Scientist: A tryptophan near the start of the target chain stands out in this leucine-rich site. The target is an LRRCT domain-containing protein from Bilateria, possibly just one domain, and the design is a 92-residue minibinder.

Target: RPCLWSLSRVLYGNKISELPKGVFDGLYALQLLLLNANTITCVRADTFQDLQNLSLLSLYDNKIQSLSKGTVSSLRAIQTLHLAQNPFICDCHLRWLADYLRSNPIETSGARCASPARLANKRIGQVKSKKFRCSGGSSRDLRRHTRVCAYYPVLYG

Starting binder: QGMTIRTAEYGGIYITAVTMSDNNSKKSRVEQYRQVALFLLRQARELSDDPDDEELFEEFEEALENDEDLTSDELFDIIVKLQSVIKKAAKQ

Folding the sequences together gives this model.
Amino acid sequence: RPCLWSLSRVLYGNKISELPKGVFDGLYALQLLLLNANTITCVRADTFQDLQNLSLLSLYDNKIQSLSKGTVSSLRAIQTLHLAQNPFICDCHLRWLADYLRSNPIETSGARCASPARLANKRIGQVKSKKFRCSGGSSRDLRRHTRVCAYYPVLYG
Amino acid sequence: QGMTIRTAEYGGIYITAVTMSDNNSKKSRVEQYRQVALFLLRQARELSDDPDDEELFEEFEEALENDEDLTSDELFDIIVKLQSVIKKAAKQ
């Protein structure tokens, strides 16, 4: 909720792994956002949609396996991006990120592929984009990609 | 002045967010990180009672106040360590 910044605790006290929808909406003046060292598994494509002045975003040391292109499309001022220490799956759904980082070398923390095995431990921005493949390339794979950030129901919240 | 630093916790997710006034947005990345680190150092000292942490705080304070050659990478490492202390202390 936008009221998160008043520091009032309105939560159940249970841990979550997914940022609430709209949690950063309206924060147009935000310039640095540190979300590092958390347990985030999923970032919705619209999570950062209003952060047009954001110059630094750290997602370092989380549990993120993929990101959709929409997560960075609104970040018009971005200068520094930390994505290292996340278990990225470097398949066709993440090819856009390799292309983006090759053209915009703003990822300074050393983000690497965790899988597939043939790409393990290689830096995302240094792997040729053609190496980011999916089996078959069907429309089902595209649906799965758009749902990589799909949540599992939060059983305790 | 010119920087508003806020921290928040939501469902176990710890967030540090910075806004800056337009007239003071000219601070370098190094100086921005230094101010964030100093802010987090003050928070960590308020929350921690562990004497092992105090030696770390003194070391970081000396570096943040006196070492003009700290790089942004070094400053981010300090930030990460201070976040770890804050998280540990908040769990108690």

How do they meet?

Colleague: All structures and binding effects here are predicted, not measured. The tryptophan, target W5, touches both binder strands. Binder strand 2 pairs with the backbone of target Q31, L32 and L34, while helices 2 and 4 cover the neighboring surface.

Scientist: Is the binder candidate with R29→W, Y33→T and Q83→F worse than the starting design?

Colleague: Yes, it is predicted to be far worse. In helix 2, R29 hydrogen-bonds to target S55 and Q79, and Y33 lies against target L32 and L56. Their replacements meet target N36 instead, as the binder shifts. In helix 4, F83 cannot make glutamine's hydrogen bond to target N36. No single edit can be blamed.

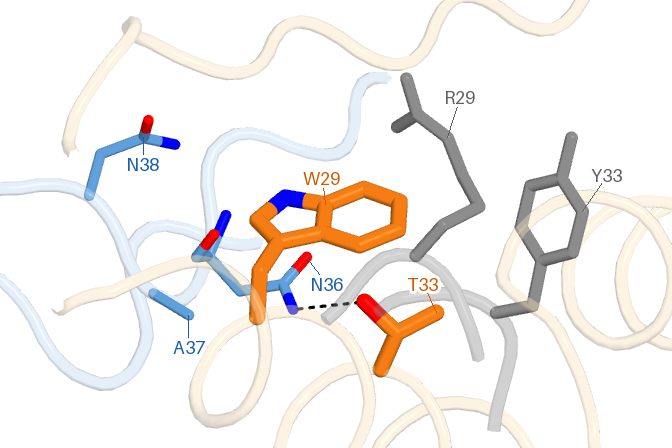
R29→W and Y33→T near target N36, A37 and N38, with the old binder overlaid on the new pose, old side chains gray, new ones orange and target residues blue. In every panel, a dashed line is a polar contact in that particular model; the text follows the consensus of the predictions, so the two can differ.

Scientist: I'm thinking about R6→K, V18→M and K87→T. Worth it?

Colleague: Probably not; binding is predicted to fall sharply. In strand 1, K6 loses arginine's hold on target W5. In helix 4, the short T87 loses lysine's hydrogen bond to the backbone of target A37. M18 preserves the strand pairing, so the other edits are likelier suspects.

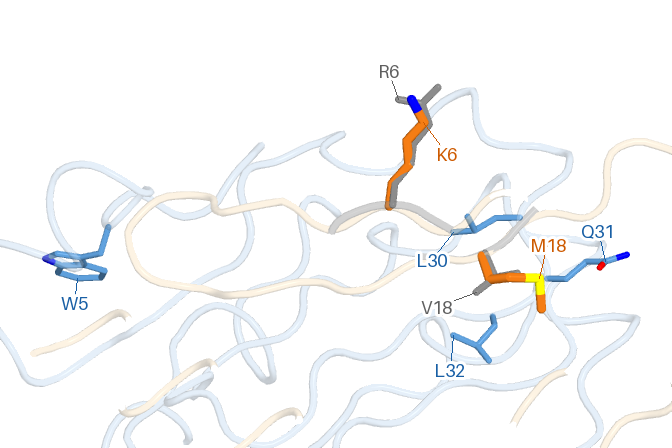
V18→M and R6→K with target W5, L30, Q31 and L32.

Scientist: Would Y14→L, in strand 2, hurt the binder's grip?

Colleague: Yes, it is expected to weaken binding. Either residue hydrogen-bonds to target N38 through its backbone, so the contacts don't explain the decline.

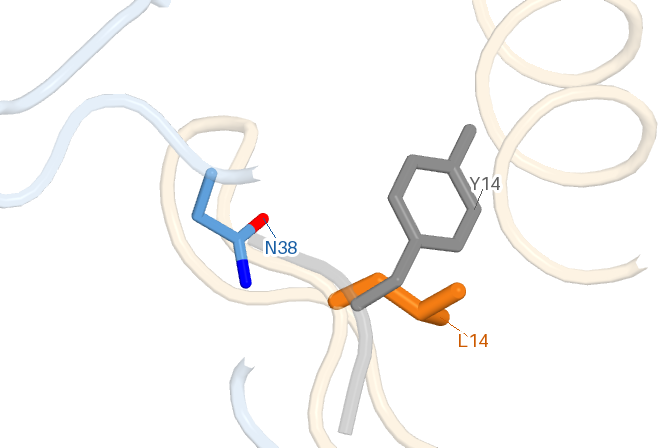
Y14→L beside target N38.

Scientist: Compared with the running best, does I13→F improve binding?

Colleague: No, predicted binding declines greatly. I13, in strand 2, nestles among target I16, L19, N38 and I40. Phenylalanine trades target N38 and I40 for E18, the binder shifts, and strand 2 leaves target W5. The ring probably fits poorly where a compact, branched side chain sits well.

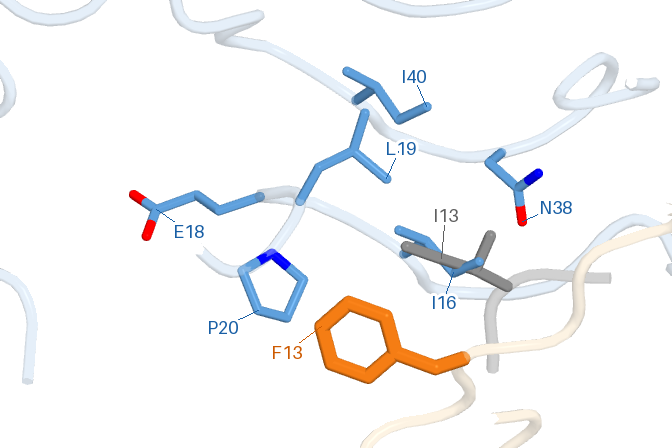
I13→F among target I16, E18, L19, N38 and I40.

Scientist: Is the candidate with I15→A, V18→I and I79→Y worse than the running best?

Colleague: Yes, far worse in the prediction, with no reliable placement on the target. Alanine removes most of a strand 2 side chain that rests on target W5, F24 and L35. The other edits add bulk by target L32 and, from helix 4, by target L34. Either lost packing or crowding could be responsible.

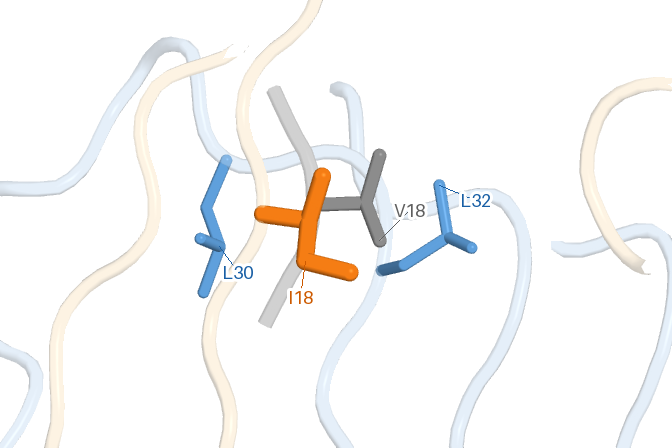
V18→I near target L30 and L32.

Scientist: Are Y10→V, Y14→L and T19→V worth making?

Colleague: Probably not; a large loss of binding is predicted. Position 10, in strand 1, moves from target L4 to P20. In strand 2, V19 only grazes target A29, where threonine packs, and I15 loses target W5. L14 keeps its backbone bond. The strands may be less well seated, though no edit is isolated.

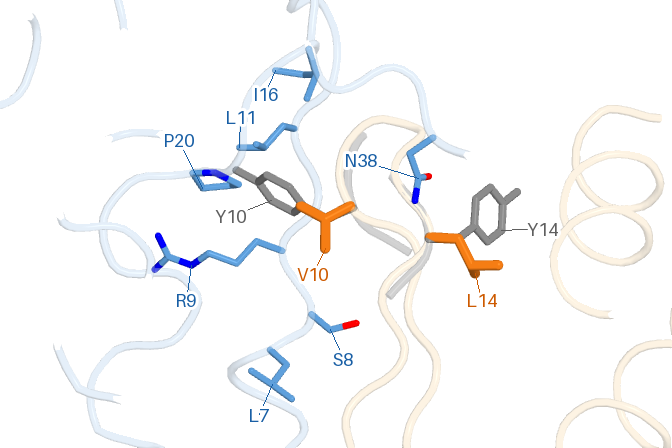
Y10→V and Y14→L with target residues including L11, I16, P20 and N38.

Scientist: Would T16→Y, T19→Y and F76→Y hurt the grip?

Colleague: Yes, modelled binding is much weaker, and the binder's placement is uncertain. The strand 2 threonines lie against target L34 and A29, where large rings may not fit. Helix 4's F76, against target S58 and H82, gains a hydroxyl that could be costly to bury.

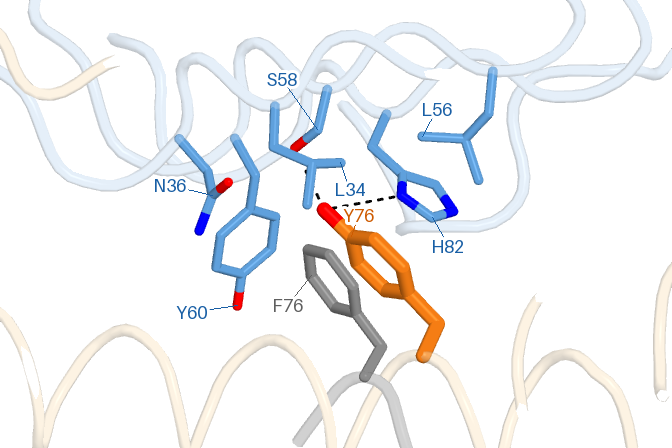
F76→Y near target L34, N36, L56, S58, Y60 and H82.

Scientist: Does S72→K improve on the running best?

Colleague: Yes, predicted binding improves. The serine in helix 4 has no lasting contact, whereas the longer, positive lysine lies against target E107 and forms a salt bridge, which probably explains the gain. Binder Y33 also gains a hydrogen bond to target H82, though binder I15 loses target W5. This becomes the running best.

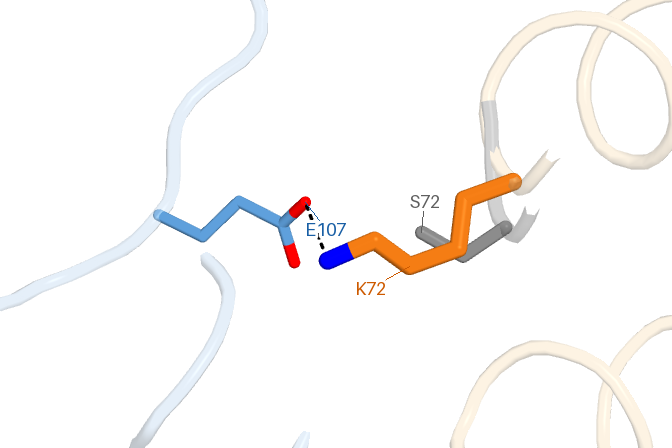
S72→K beside target E107.

Scientist: Is the candidate with A8→P, Y33→A and L47→F worse?

Colleague: Yes, it is predicted to be far worse, and no dependable complex emerges. Alanine removes the ring that meets target L56 and H82. Proline removes a backbone hydrogen-bond donor from strand 1, and F47 enlarges a helix 2 residue that only brushes target R9. Any of these could contribute.

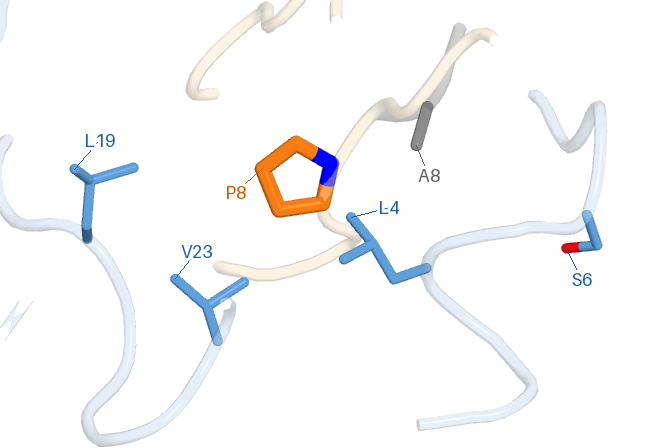
A8→P near target L4, S6, L19 and V23, with the variant overlaid on the earlier pose.

Scientist: What about A8→L, V36→I and F76→P? Worth it?

Colleague: Probably not; binding is predicted to drop steeply. L8 hardly touches the target, and I36, in helix 2, gains packing on target L32. But P76 abandons the ring's contacts with target N36, S58, Y60 and H82 for L56 and T80. Proline may also distort helix 4, making it the leading suspect.

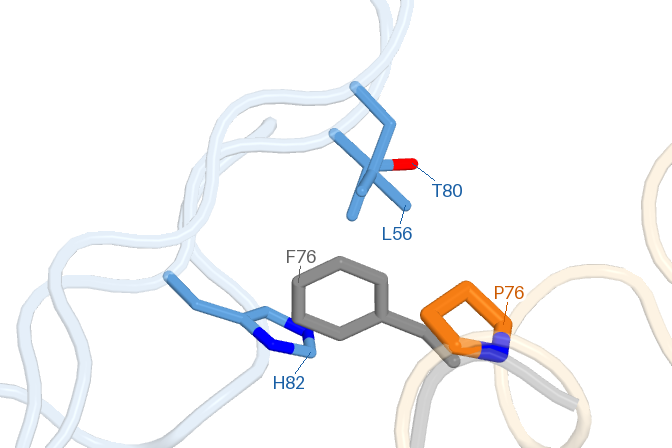
F76→P with target L56, T80 and H82, the old binder overlaid on the new pose.

Scientist: Would I79→V hurt the grip?

Colleague: Yes, weaker binding is expected. Isoleucine only skims target N36, and valine target L34, so the contacts explain little. The extra carbon may help support helix 4.

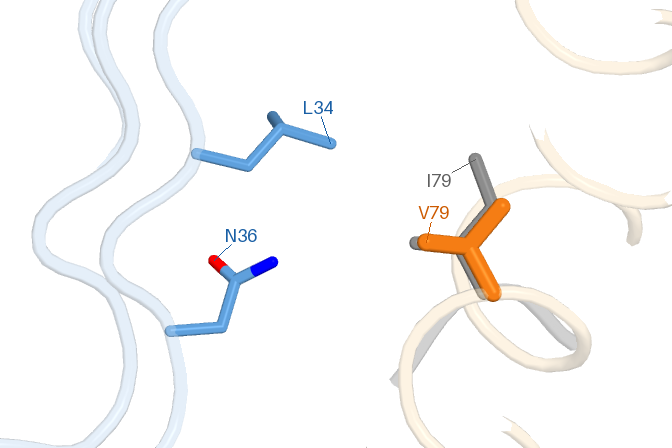
I79→V near target L34 and N36.

Scientist: Compared with the running best, do A37→G, L41→A and S84→R improve binding?

Colleague: Yes, the prediction improves. Positions 37 and 41, in helix 2, make no lasting target contact before or after. In helix 4, arginine reaches where serine does not, forming a salt bridge with target D61, and binder V80 gains packing on target N36. The charge pair is a plausible cause, but it isn't tested alone. All three edits join the running best.

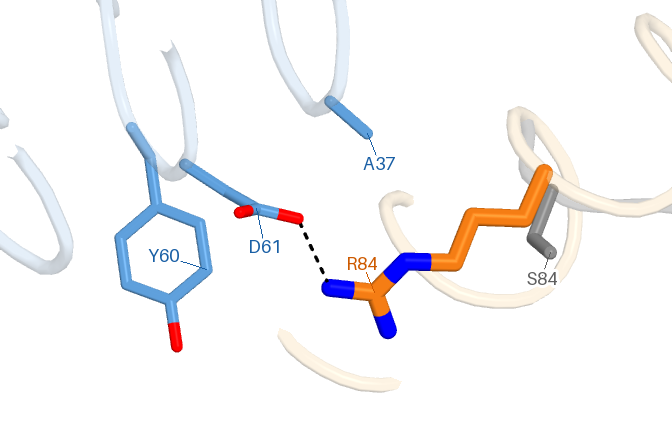
S84→R with target A37, Y60 and D61.

Scientist: On this background, is Y14→L worse?

Colleague: No, it is predicted to be about equivalent. The backbone bond to target N38 persists again. The earlier penalty may depend on the background, but leucine brings no gain either time, so tyrosine stays.

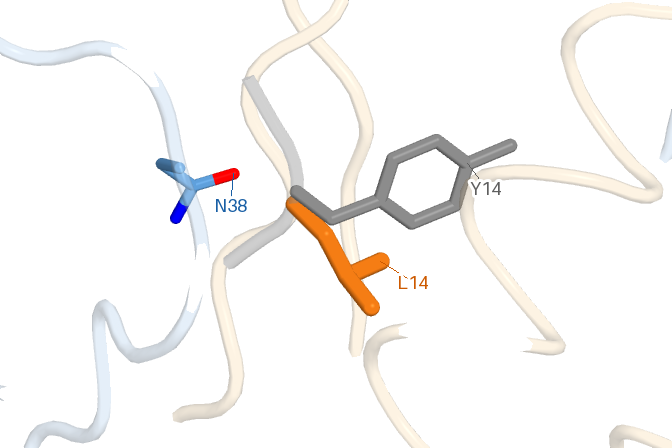
Y14→L next to target N38.

Scientist: I'm considering Y10→V, Y14→L and M20→L. Worth it?

Colleague: Not for binding; little change is expected. V10 exchanges target L11 for Y12 and P20, and L14 picks up target W5. In strand 2, L20 still touches target Q31 but loses its backbone bond there and its contact with target L32. Gains and losses may cancel, and the running best stays.

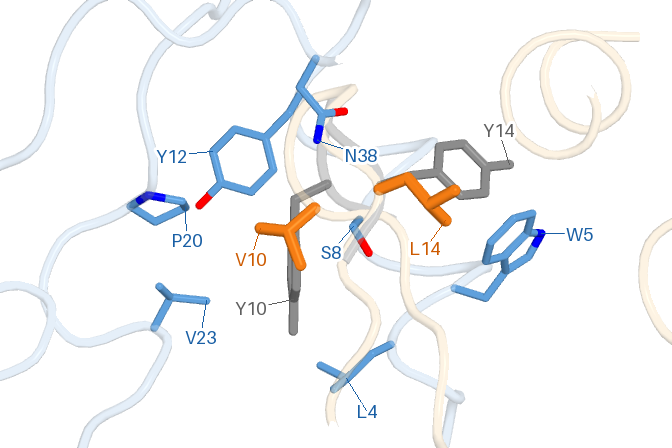
Y10→V and Y14→L with target residues including W5, Y12, P20 and N38.

Scientist: Would T16→V, M20→L and D73→E hurt the grip?

Colleague: No, predicted binding holds about steady. Valine resembles threonine in shape and keeps both the backbone pairing and the packing with target L34, so the hydroxyl seems dispensable. L20 again loses target L32, and neither acid at position 73, in helix 4, engages the target. None is carried forward.

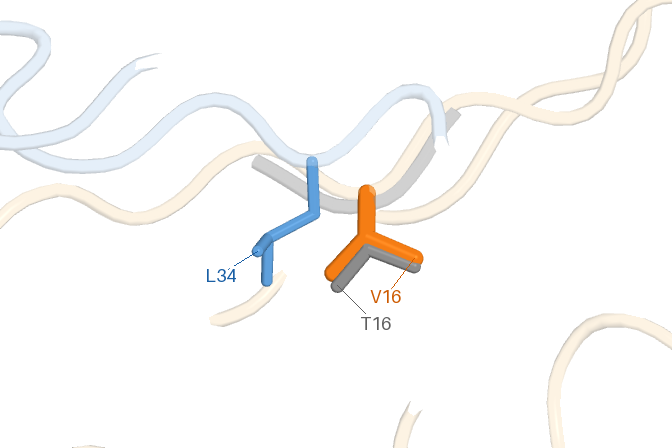
T16→V against target L34.

Scientist: Does F76→L bind better than the running best?

Colleague: No, predicted binding declines. Phenylalanine spans target N36, S58, Y60 and H82, while leucine retains only H82. Both are hydrophobic, so the ring's broad, flat surface is probably what matters.

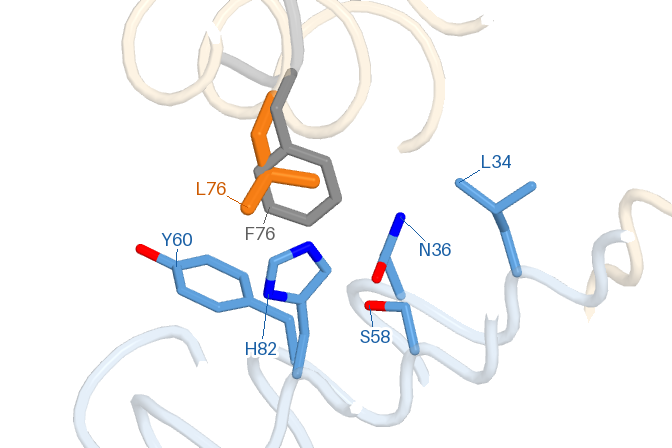
F76→L with target L34, N36, S58, Y60 and H82.

Scientist: Is the R6→T candidate worse?

Colleague: No, it is predicted to be roughly equivalent. Both side chains rest on target W5, suggesting that this contact needs no positive charge. R6 stays.

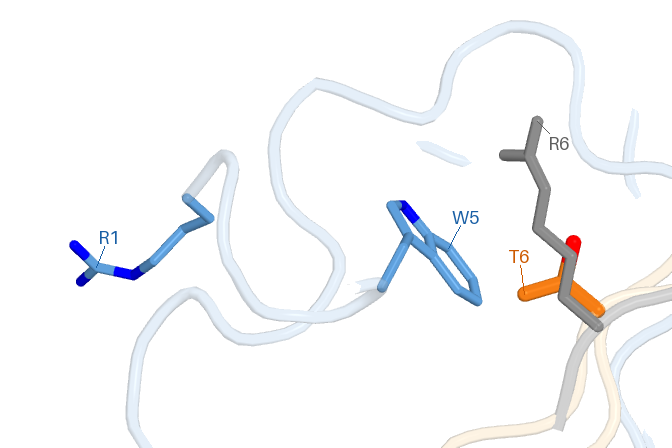
R6→T near target R1 and W5.

Scientist: Which design is best overall?

Colleague: The one carrying S72→K, A37→G, L41→A and S84→R. It is predicted to bind better than the start, with a confidently modelled interface.

Final binder: QGMTIRTAEYGGIYITAVTMSDNNSKKSRVEQYRQVGLFLARQARELSDDPDDEELFEEFEEALENDEDLTKDELFDIIVKLQRVIKKAAKQ

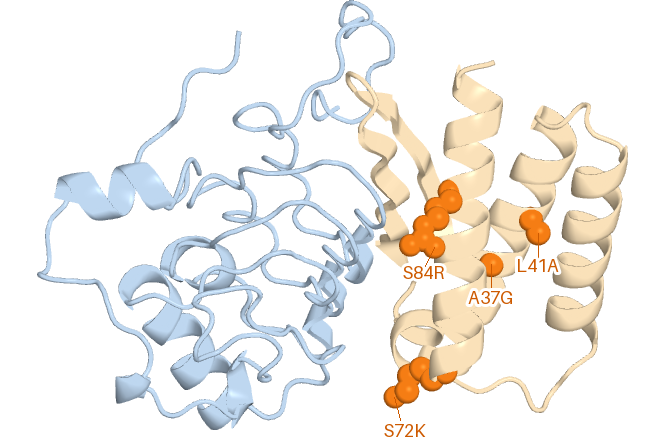
The whole final complex, with the target pale blue, the binder pale orange and side chains that differ from the start as orange spheres.

Scientist: So what does this target want from a binder?

Colleague: The predictions favor a strand paired with target Q31, L32 and L34, carrying compact side chains: isoleucine at binder 13 against target I16, L19 and I40, and threonine or valine at binder 16. From helix 4, they favor phenylalanine at 76 across target S58, Y60 and H82, isoleucine over valine at 79, and long positive side chains at 72 and probably 84, facing target E107 and D61.

On evidence from combined edits only, they also favor keeping binder I15 against target F24 and L35, R29 and Y33 by target L56, and the hydrogen bonds from Q83 and K87 to target N36 and A37. They argue against a ring at binder 13 or a smaller residue at 76 and, less certainly, against bulky residues along the paired strand or proline within a strand or helix.